Interviewer: One leucine on the target has four of the binder's aromatic side chains gathered around it. What are we looking at?

Designer: A largely helical site on an anti-sigma factor antagonist from Cytophagales, met by a 64-residue minibinder. All the structures and outcomes here are computed, and none has been tested by experiment.

Interviewer: The target sequence is MVEISTKEEADYCLIEVNGEVDASSSIELDDAIKAALEKKLNLLIDLQKLDYISSAGLGVFISYLEEFKENERKMILFGLQPKVREVFEILGLQHIIKMVDTKSEGIDAV

The starting binder is MSVEEIVYMIVLNLAKEFENKEEFIEKLKEIGKENPEYAKILEAYIEFLEDENFGFFFEVLKRQ

Predicted structure:
């Protein structure tokens, strides 16, 4: 079960993810990211309350990498908990997806 | 350099040499058999490469 909220700011869209992203709930994450991209906004994704992510959830992030690059917009993740970050790092995704520790670091990277 | 970092570099370099994902996966399996210290990490890559929910992974790796 996941709770996703979206907030538009002047220079970026903020998506907050609370709970678990699995195959079914990854659809909600996908919808939120797609909406930000369609508005041509830079995107910060707050993962501080993300407790679990499946391969489907990880797949959502990587599926958007090329499109954000082509639109010259940034998708930046922040606040990964250690156990969830470990899942990203096994596959080297920290080299592929922009990930920072804090919101302010994410805003600075926009 | 961690084992994860070493395997990442191996996977990136190899992905660019293959057009066919299934041939790429078979090569990763071969490397894992020949190098037990990499096997667990390579199995993770193979699992995700074979996962239909992670379908862009091969192309993402090739573009790095």
């Amino acid at each position: 079960m996941v709770e996703i909220s979206t907030k538009e700011e002047a220079d970026y869209c903020l998506i907050e993810v609370n709970g678990e992203v699995d195959a079914s709930s990854s659809i909600e994450l996908d919808d939120a990211i797609k909406a930000a991209l369609e508005k041509k906004l830079n995107l910060l994704i707050d993962l501080q309350k993300l407790d679990y992510i499946s391969s489907a959830g990880l797949g959502v992030f990587i599926s958007y990498l090329e499109e954000f690059k082509e639109n010259e917009r940034k998708m930046i993740l922040f606040g990964l908990q250690p156990k969830v970050r470990e899942v990203f790092e096994i596959l080297g995704l920290q080299h592929i997806i922009k990930m920072v520790d804090t919101k302010s670091e994410g805003i600075d990277a926009v | 350099m961690s084992v994860e970092e070493i395997v990442y570099m191996i996977v990136l370099n190899l992905a660019k040499e293959f057009e066919n994902k299934e041939e790429f996966i078979e090569k990763l399996k071969e490397i894992g058999k020949e190098n037990p210290e990499y096997a667990k990490i390579l199995e993770a890559y193979i699992e995700f490469l074979e996962d239909e929910n992670f379908g862009f992974f091969f192309e993402v790796l090739k573009r790095q």

Each round alters the baseline, the best design so far. We begin with the binder's Val60 to Asn, in helix 4, where valine rests against the target's Ile62 and Ile96. Is the mutation predicted to be favourable or unfavourable for binding?

Designer: Strongly unfavourable. Asn60 keeps only Ile62, and the binder's Phe57 loses its own contact there. A polar amide is probably a poor neighbour for two isoleucines, which offer no side-chain hydrogen bonds.

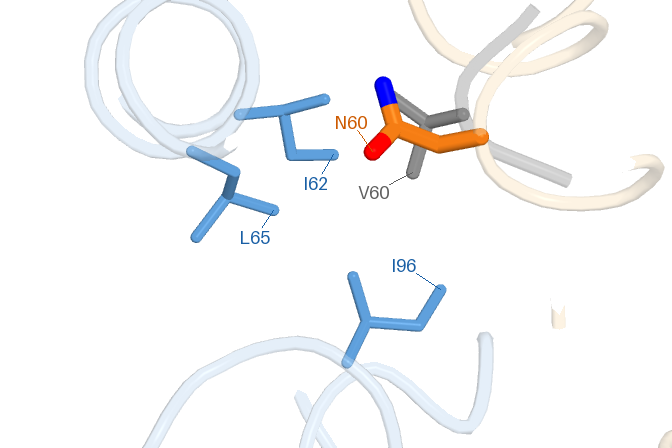
Val60 to Asn near the target's Ile62, Leu65 and Ile96, with the old side chain gray, the new one orange and target residues blue. Only one of the repeated predictions is pictured each time, with dashes for its possible hydrogen bonds; some don't hold up in repeat predictions, and the text doesn't count them.

Interviewer: In helix 1, the binder's Tyr8 lies against the target's Gly92, His95 and Ile96. Does Tyr8 to Ile weaken or strengthen predicted binding?

Designer: It weakens it greatly, leaving no reliable placement for the binder. A short, branched side chain presumably cannot cover the surface that the flat ring spans.

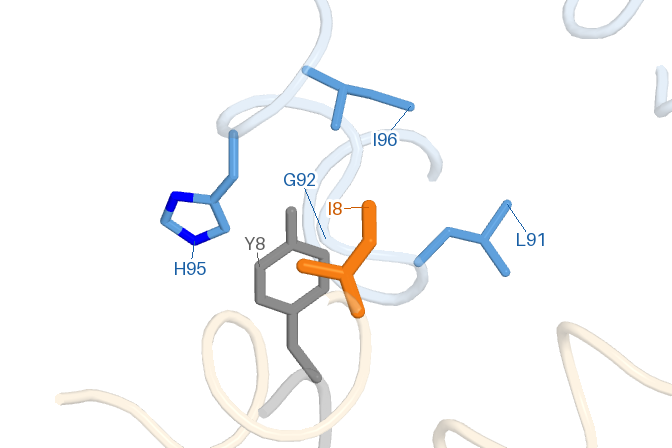
Tyr8 to Ile, with the target's Leu91, Gly92, His95 and Ile96.

Interviewer: The binder's Leu61, in helix 4, only grazes the target's Ile96. Is Leu61 to Pro expected to enhance or reduce affinity?

Designer: Expected to reduce it sharply, and the docking becomes uncertain. Proline lacks the backbone hydrogen a helix needs, so it may distort this one, besides removing any support leucine gives the fold.

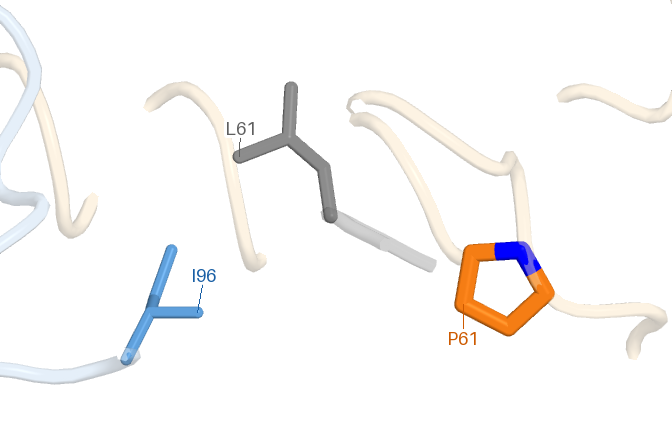
Leu61 to Pro, laid onto the earlier design's pose, beside the target's Ile96.

Interviewer: Now Tyr45 to Phe with Phe48 to Leu, in the binder's helix 3. Tyr45 touches the target's Leu91 and hydrogen-bonds to its backbone, while Phe48 meets Ser55, Leu58 and Leu91. Is the predicted effect favourable?

Designer: Very unfavourable, with no dependable binding arrangement. One mutation removes a hydrogen-bonding hydroxyl and the other shrinks a hydrophobic contact. Either could be responsible.

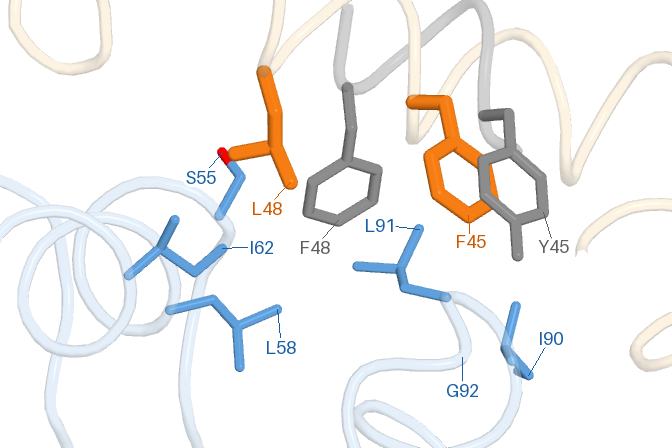
Tyr45 to Phe and Phe48 to Leu, with target residues including Ser55, Leu58 and Leu91.

Interviewer: What about Glu4 to Lys with Arg63 to Lys? The binder's Glu4, in helix 1, brushes the target's Glu89 and Ile90, and Arg63 forms a salt bridge with Glu66. Weaker or stronger in the model?

Designer: Stronger, and this becomes the baseline. Lys4 makes salt bridges with the target's Glu86 and Glu89, while Lys63 keeps the one to Glu66. Swapping a negative charge for a positive one beside two glutamates is the likely gain, though the mutations are not tested separately.

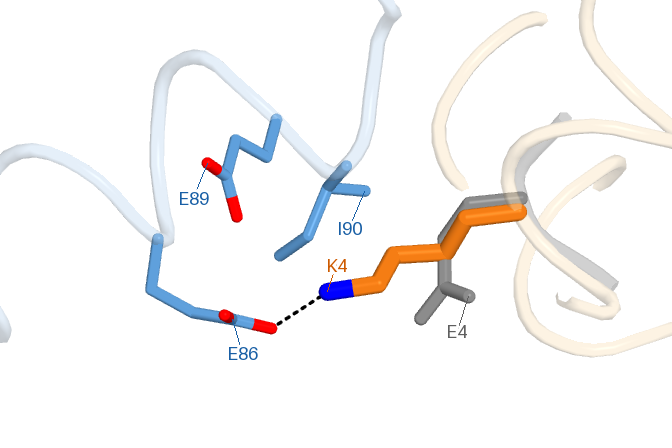
Glu4 to Lys, facing the target's Glu86, Glu89 and Ile90.

Interviewer: Next come Glu5 to Lys and Phe56 to Tyr. The binder's Glu5 hydrogen-bonds to the target's Gln94 and His95, and Phe56, in helix 4, contacts Ser63. What is expected for affinity?

Designer: A reduction, so neither is kept. Lys5 still touches His95 but loses both hydrogen bonds, while Tyr56 stays on Ser63. That points toward position 5, since lysine cannot accept hydrogen bonds as glutamate does.

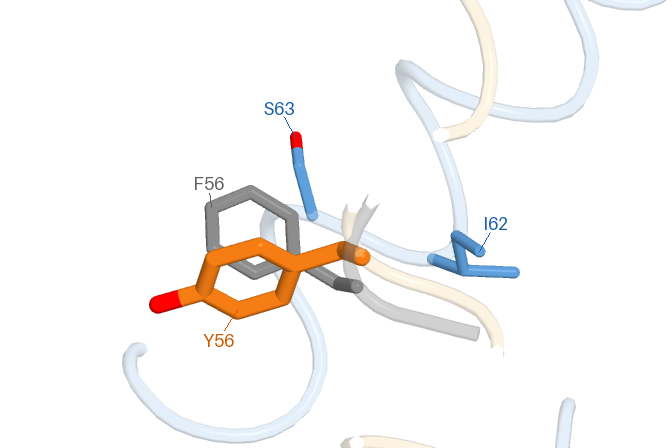
Phe56 to Tyr, near the target's Ile62 and Ser63.

Interviewer: From those same residues and contacts, take Glu5 to Arg with Phe56 to Val. Favourable or unfavourable, as predicted?

Designer: Unfavourable. Arg5 has a hydrogen bond to the target's His95 but none to Gln94, and Val56 touches both Ile62 and Ser63. Losing the acid may be the cost, but the pairing leaves that open.

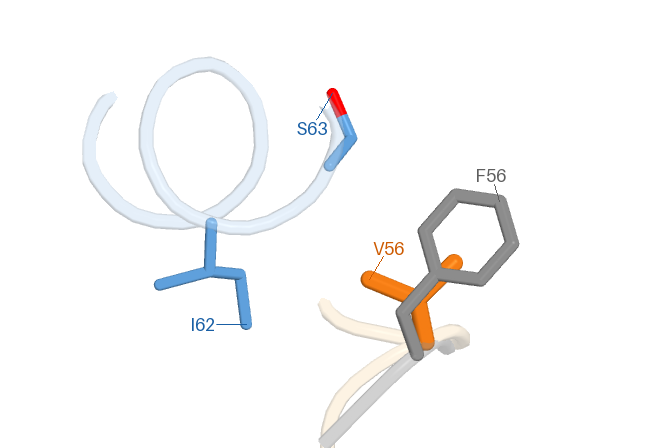
Phe56 to Val, beside the target's Ile62 and Ser63.

Interviewer: The binder's Asn53 sits in a loop, against the target's Ala56. Does Asn53 to His weaken or strengthen modelled binding?

Designer: Neither; it's about steady, and the baseline stands. His53 finds no lasting partner. The binder's Asp51 loses its hydrogen bond to Ser55 and Phe54 leaves Leu58 and Ile62, but Lys4, Tyr45 and Phe48 each gain a contact. Those shifts may roughly cancel.

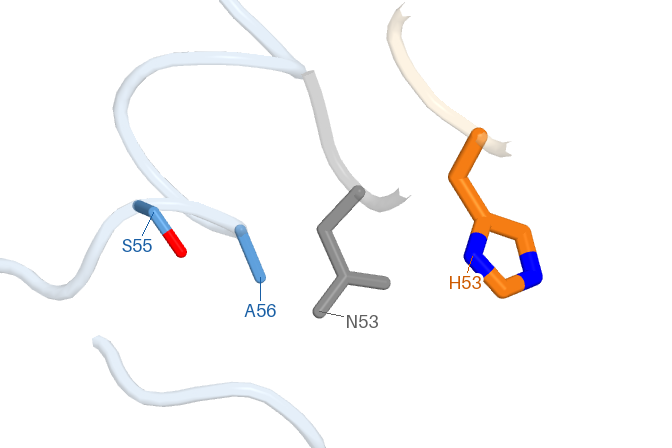
Asn53 to His, near the target's Ser55 and Ala56.

Interviewer: Consider Glu5 to Ala with Leu61 to Tyr, at the binder positions that bond to the target's Gln94 and His95 and skim Ile96. Is affinity expected to rise or fall?

Designer: To fall a long way, with no trustworthy pose. Alanine cannot make those hydrogen bonds, and tyrosine might crowd the space leucine occupies. Their shares of the loss are unknown.

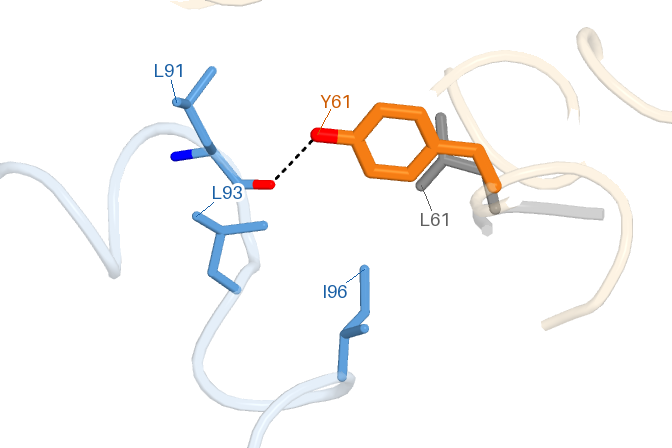
Leu61 to Tyr, with the target's Leu91, Leu93 and Ile96.

Interviewer: Now Lys4 to Leu with Phe54 to Tyr. The binder's Lys4 pairs with the target's Glu86 and Glu89, and Phe54, in helix 4, nestles against Leu58, Gly59, Ile62 and Leu91. Is the prediction favourable?

Designer: Unfavourable. Leu4 gives up both salt bridges. Tyr54 shifts toward the target's Ser55 and Ala56, hydrogen-bonding to the latter's backbone and keeping only Gly59 of its old partners. Neighbouring contacts rearrange too. Both the lost charge and a hydroxyl drawing the ring off hydrophobic surface could contribute.

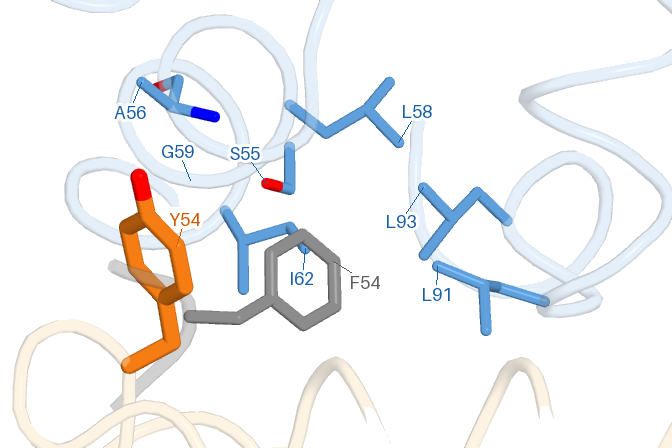
Phe54 to Tyr, among target residues including Ser55, Ala56, Leu58, Gly59 and Ile62.

Interviewer: And the binder's Glu5 to Arg alone, replacing the partner of the target's Gln94 and His95? Is computed binding weaker or stronger?

Designer: Much weaker. Arg5 hardly reaches His95, and both hydrogen bonds are gone. A long, positive side chain seems ill suited here. The loss was smaller alongside Val56, which hints that valine softened it.

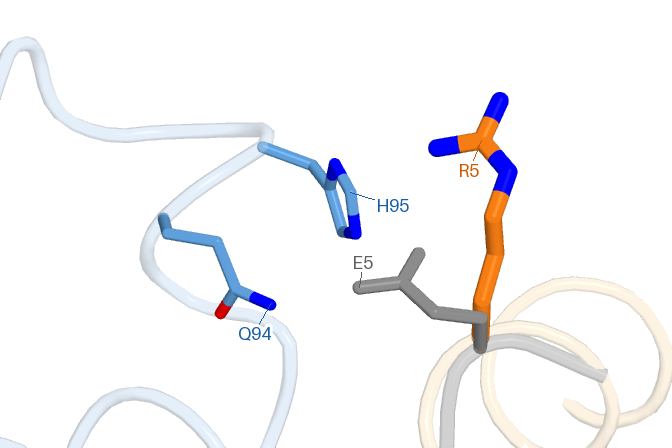
Glu5 to Arg, beside the target's Gln94 and His95.

Interviewer: Take the binder's Phe54 to Met, where the ring contacts the target's Leu58, Gly59, Ile62 and Leu91. Is that expected to enhance or reduce affinity?

Designer: To enhance it, and Met54 joins the baseline. It lies against Ser55, Leu58 and Ile62, and the binder's Tyr45 gains a hydrogen bond to the backbone of Gly92. Methionine is hydrophobic but flexible, which may let the surrounding interface settle more closely.

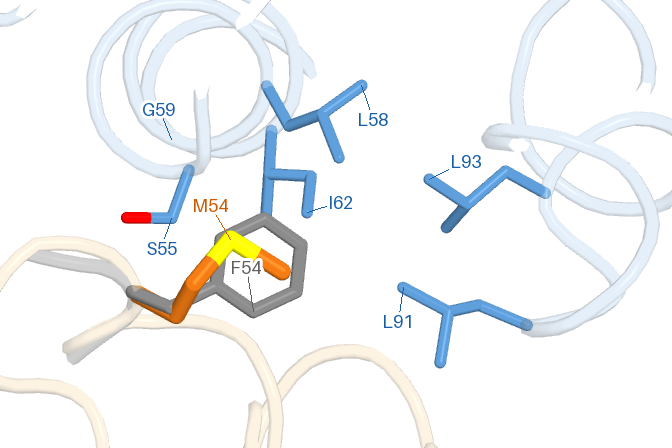
Phe54 to Met, among target residues including Ser55, Leu58, Ile62 and Leu91.

Interviewer: Then Glu5 to Asp with Phe18 to Glu. In this baseline, the binder's Glu5 only just meets the target's His95, and Phe18, in a loop, has no consistent target contact. Is the pair predicted to be favourable?

Designer: Yes, and both are carried forward. Asp5 hydrogen-bonds to His95, so the shorter acid may fit the spacing better. Glu18 has no regular partner either; contacts don't explain any part it plays, and neither mutation can take sole credit.

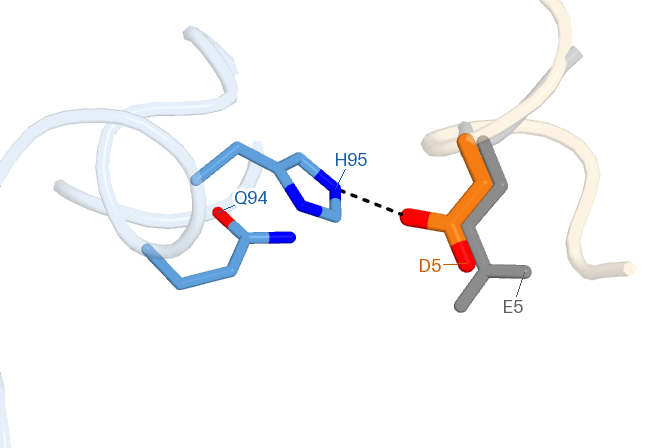
Glu5 to Asp, with the target's Gln94 and His95.

Interviewer: What of Asn53 to His with Phe56 to Lys? The binder's Asn53 now has no stable contact, and Phe56 covers the target's Gly59, Ile62 and Ser63. Does predicted binding weaken or strengthen?

Designer: It holds about level, so the baseline is unchanged. His53 touches Ala56, Lys56 keeps only Ser63, and other contacts come and go nearby. Both positions appear fairly tolerant.

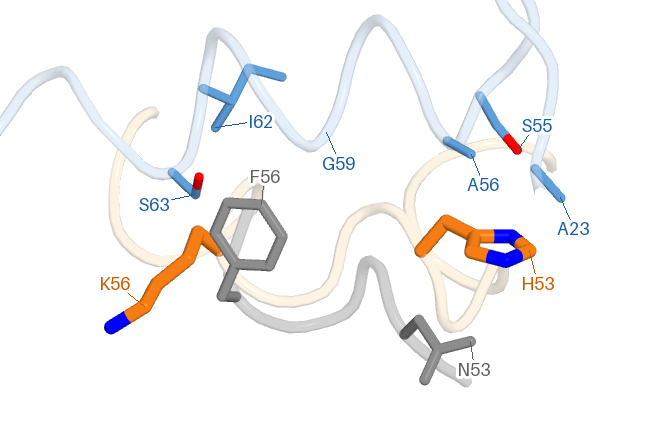
Asn53 to His and Phe56 to Lys, with target residues including Ala56, Gly59, Ile62 and Ser63.

Interviewer: Now Phe48 to Leu with Val60 to Thr. The binder's Phe48 spans the target's Ser55, Leu58, Ile62 and Leu91, and Val60 touches Ile62. Is the expected effect enhancing or reducing?

Designer: Heavily reducing. Leu48 retains only Ser55 and Leu91, while Thr60 stays on Ile62 but brings a hydroxyl to it. The binder's Lys4 also loses its bridge to Glu89, and Phe57 leaves Leu93. Less hydrophobic coverage is a plausible cause, through either mutation.

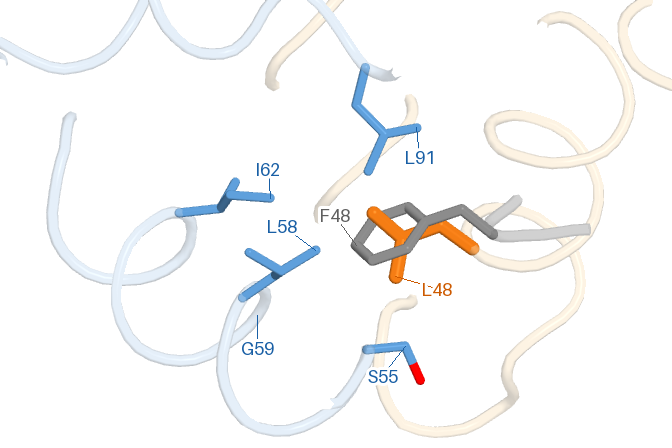
Phe48 to Leu, with the target's Ser55, Leu58, Gly59, Ile62 and Leu91.

Interviewer: In the binder's helix 4, Phe57 leans on the target's Ile62 and Leu93, and Lys63 now scarcely meets Glu66. Is Phe57 to His with Lys63 to Tyr predicted to be favourable or unfavourable?

Designer: Deeply unfavourable; the model cannot place the binder with confidence. Histidine brings polarity to a hydrophobic patch, and tyrosine removes a positive charge near a glutamate. Either or both may matter.

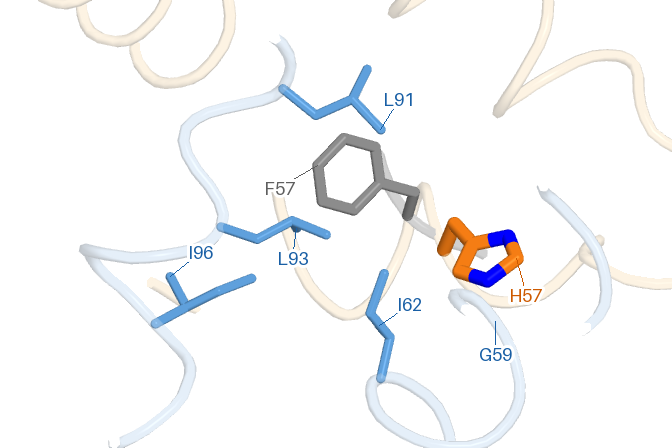
Phe57 to His, among target residues including Ile62, Leu91 and Leu93.

Interviewer: Which design comes out best overall?

Designer: The one carrying Lys4, Asp5, Glu18, Met54 and Lys63. It is predicted to bind far better than the start, with a confidently modelled interface. Its sequence is MSVKDIVYMIVLNLAKEEENKEEFIEKLKEIGKENPEYAKILEAYIEFLEDENMGFFFEVLKKQ

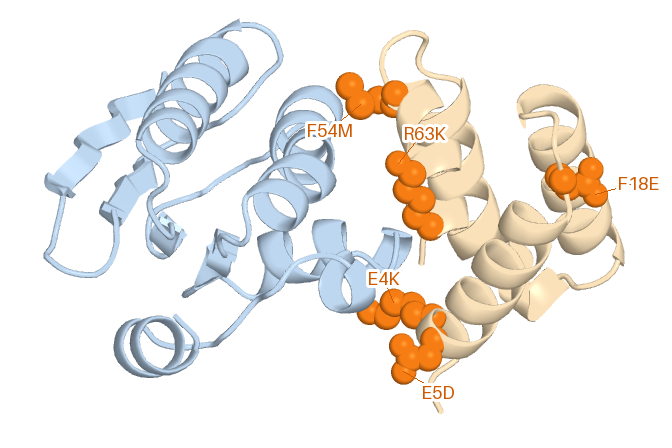
The final complex, with the target pale blue, the binder pale orange and side chains that differ from the start as orange spheres.

Interviewer: So what does this target want from a binder?

Designer: The predictions favour hydrophobic cover over the target's Leu58, Ile62, Leu91 and Leu93. On the binder, that means rings at 48 and 57, nonpolar valine at 60 and flexible methionine at 54, although its exact contacts vary and the final model shows only Gly59. Tyr45 adds hydrogen bonds to the target's backbone at Leu91 and Gly92, and Tyr8 spans Gly92, His95 and Ile96. At the edge, they favour a positive charge at binder position 4, facing Glu86 and Glu89, and an acid at 5, facing His95. Positions 53 and 56 look more forgiving.

They argue against isoleucine at 8, asparagine at 60, proline at 61 and a positive charge at 5. On the weaker evidence of paired mutations, they also favour avoiding a smaller side chain at 48, the loss of Tyr45's hydroxyl, a bulky ring at 61, and added polarity at 54 or 57.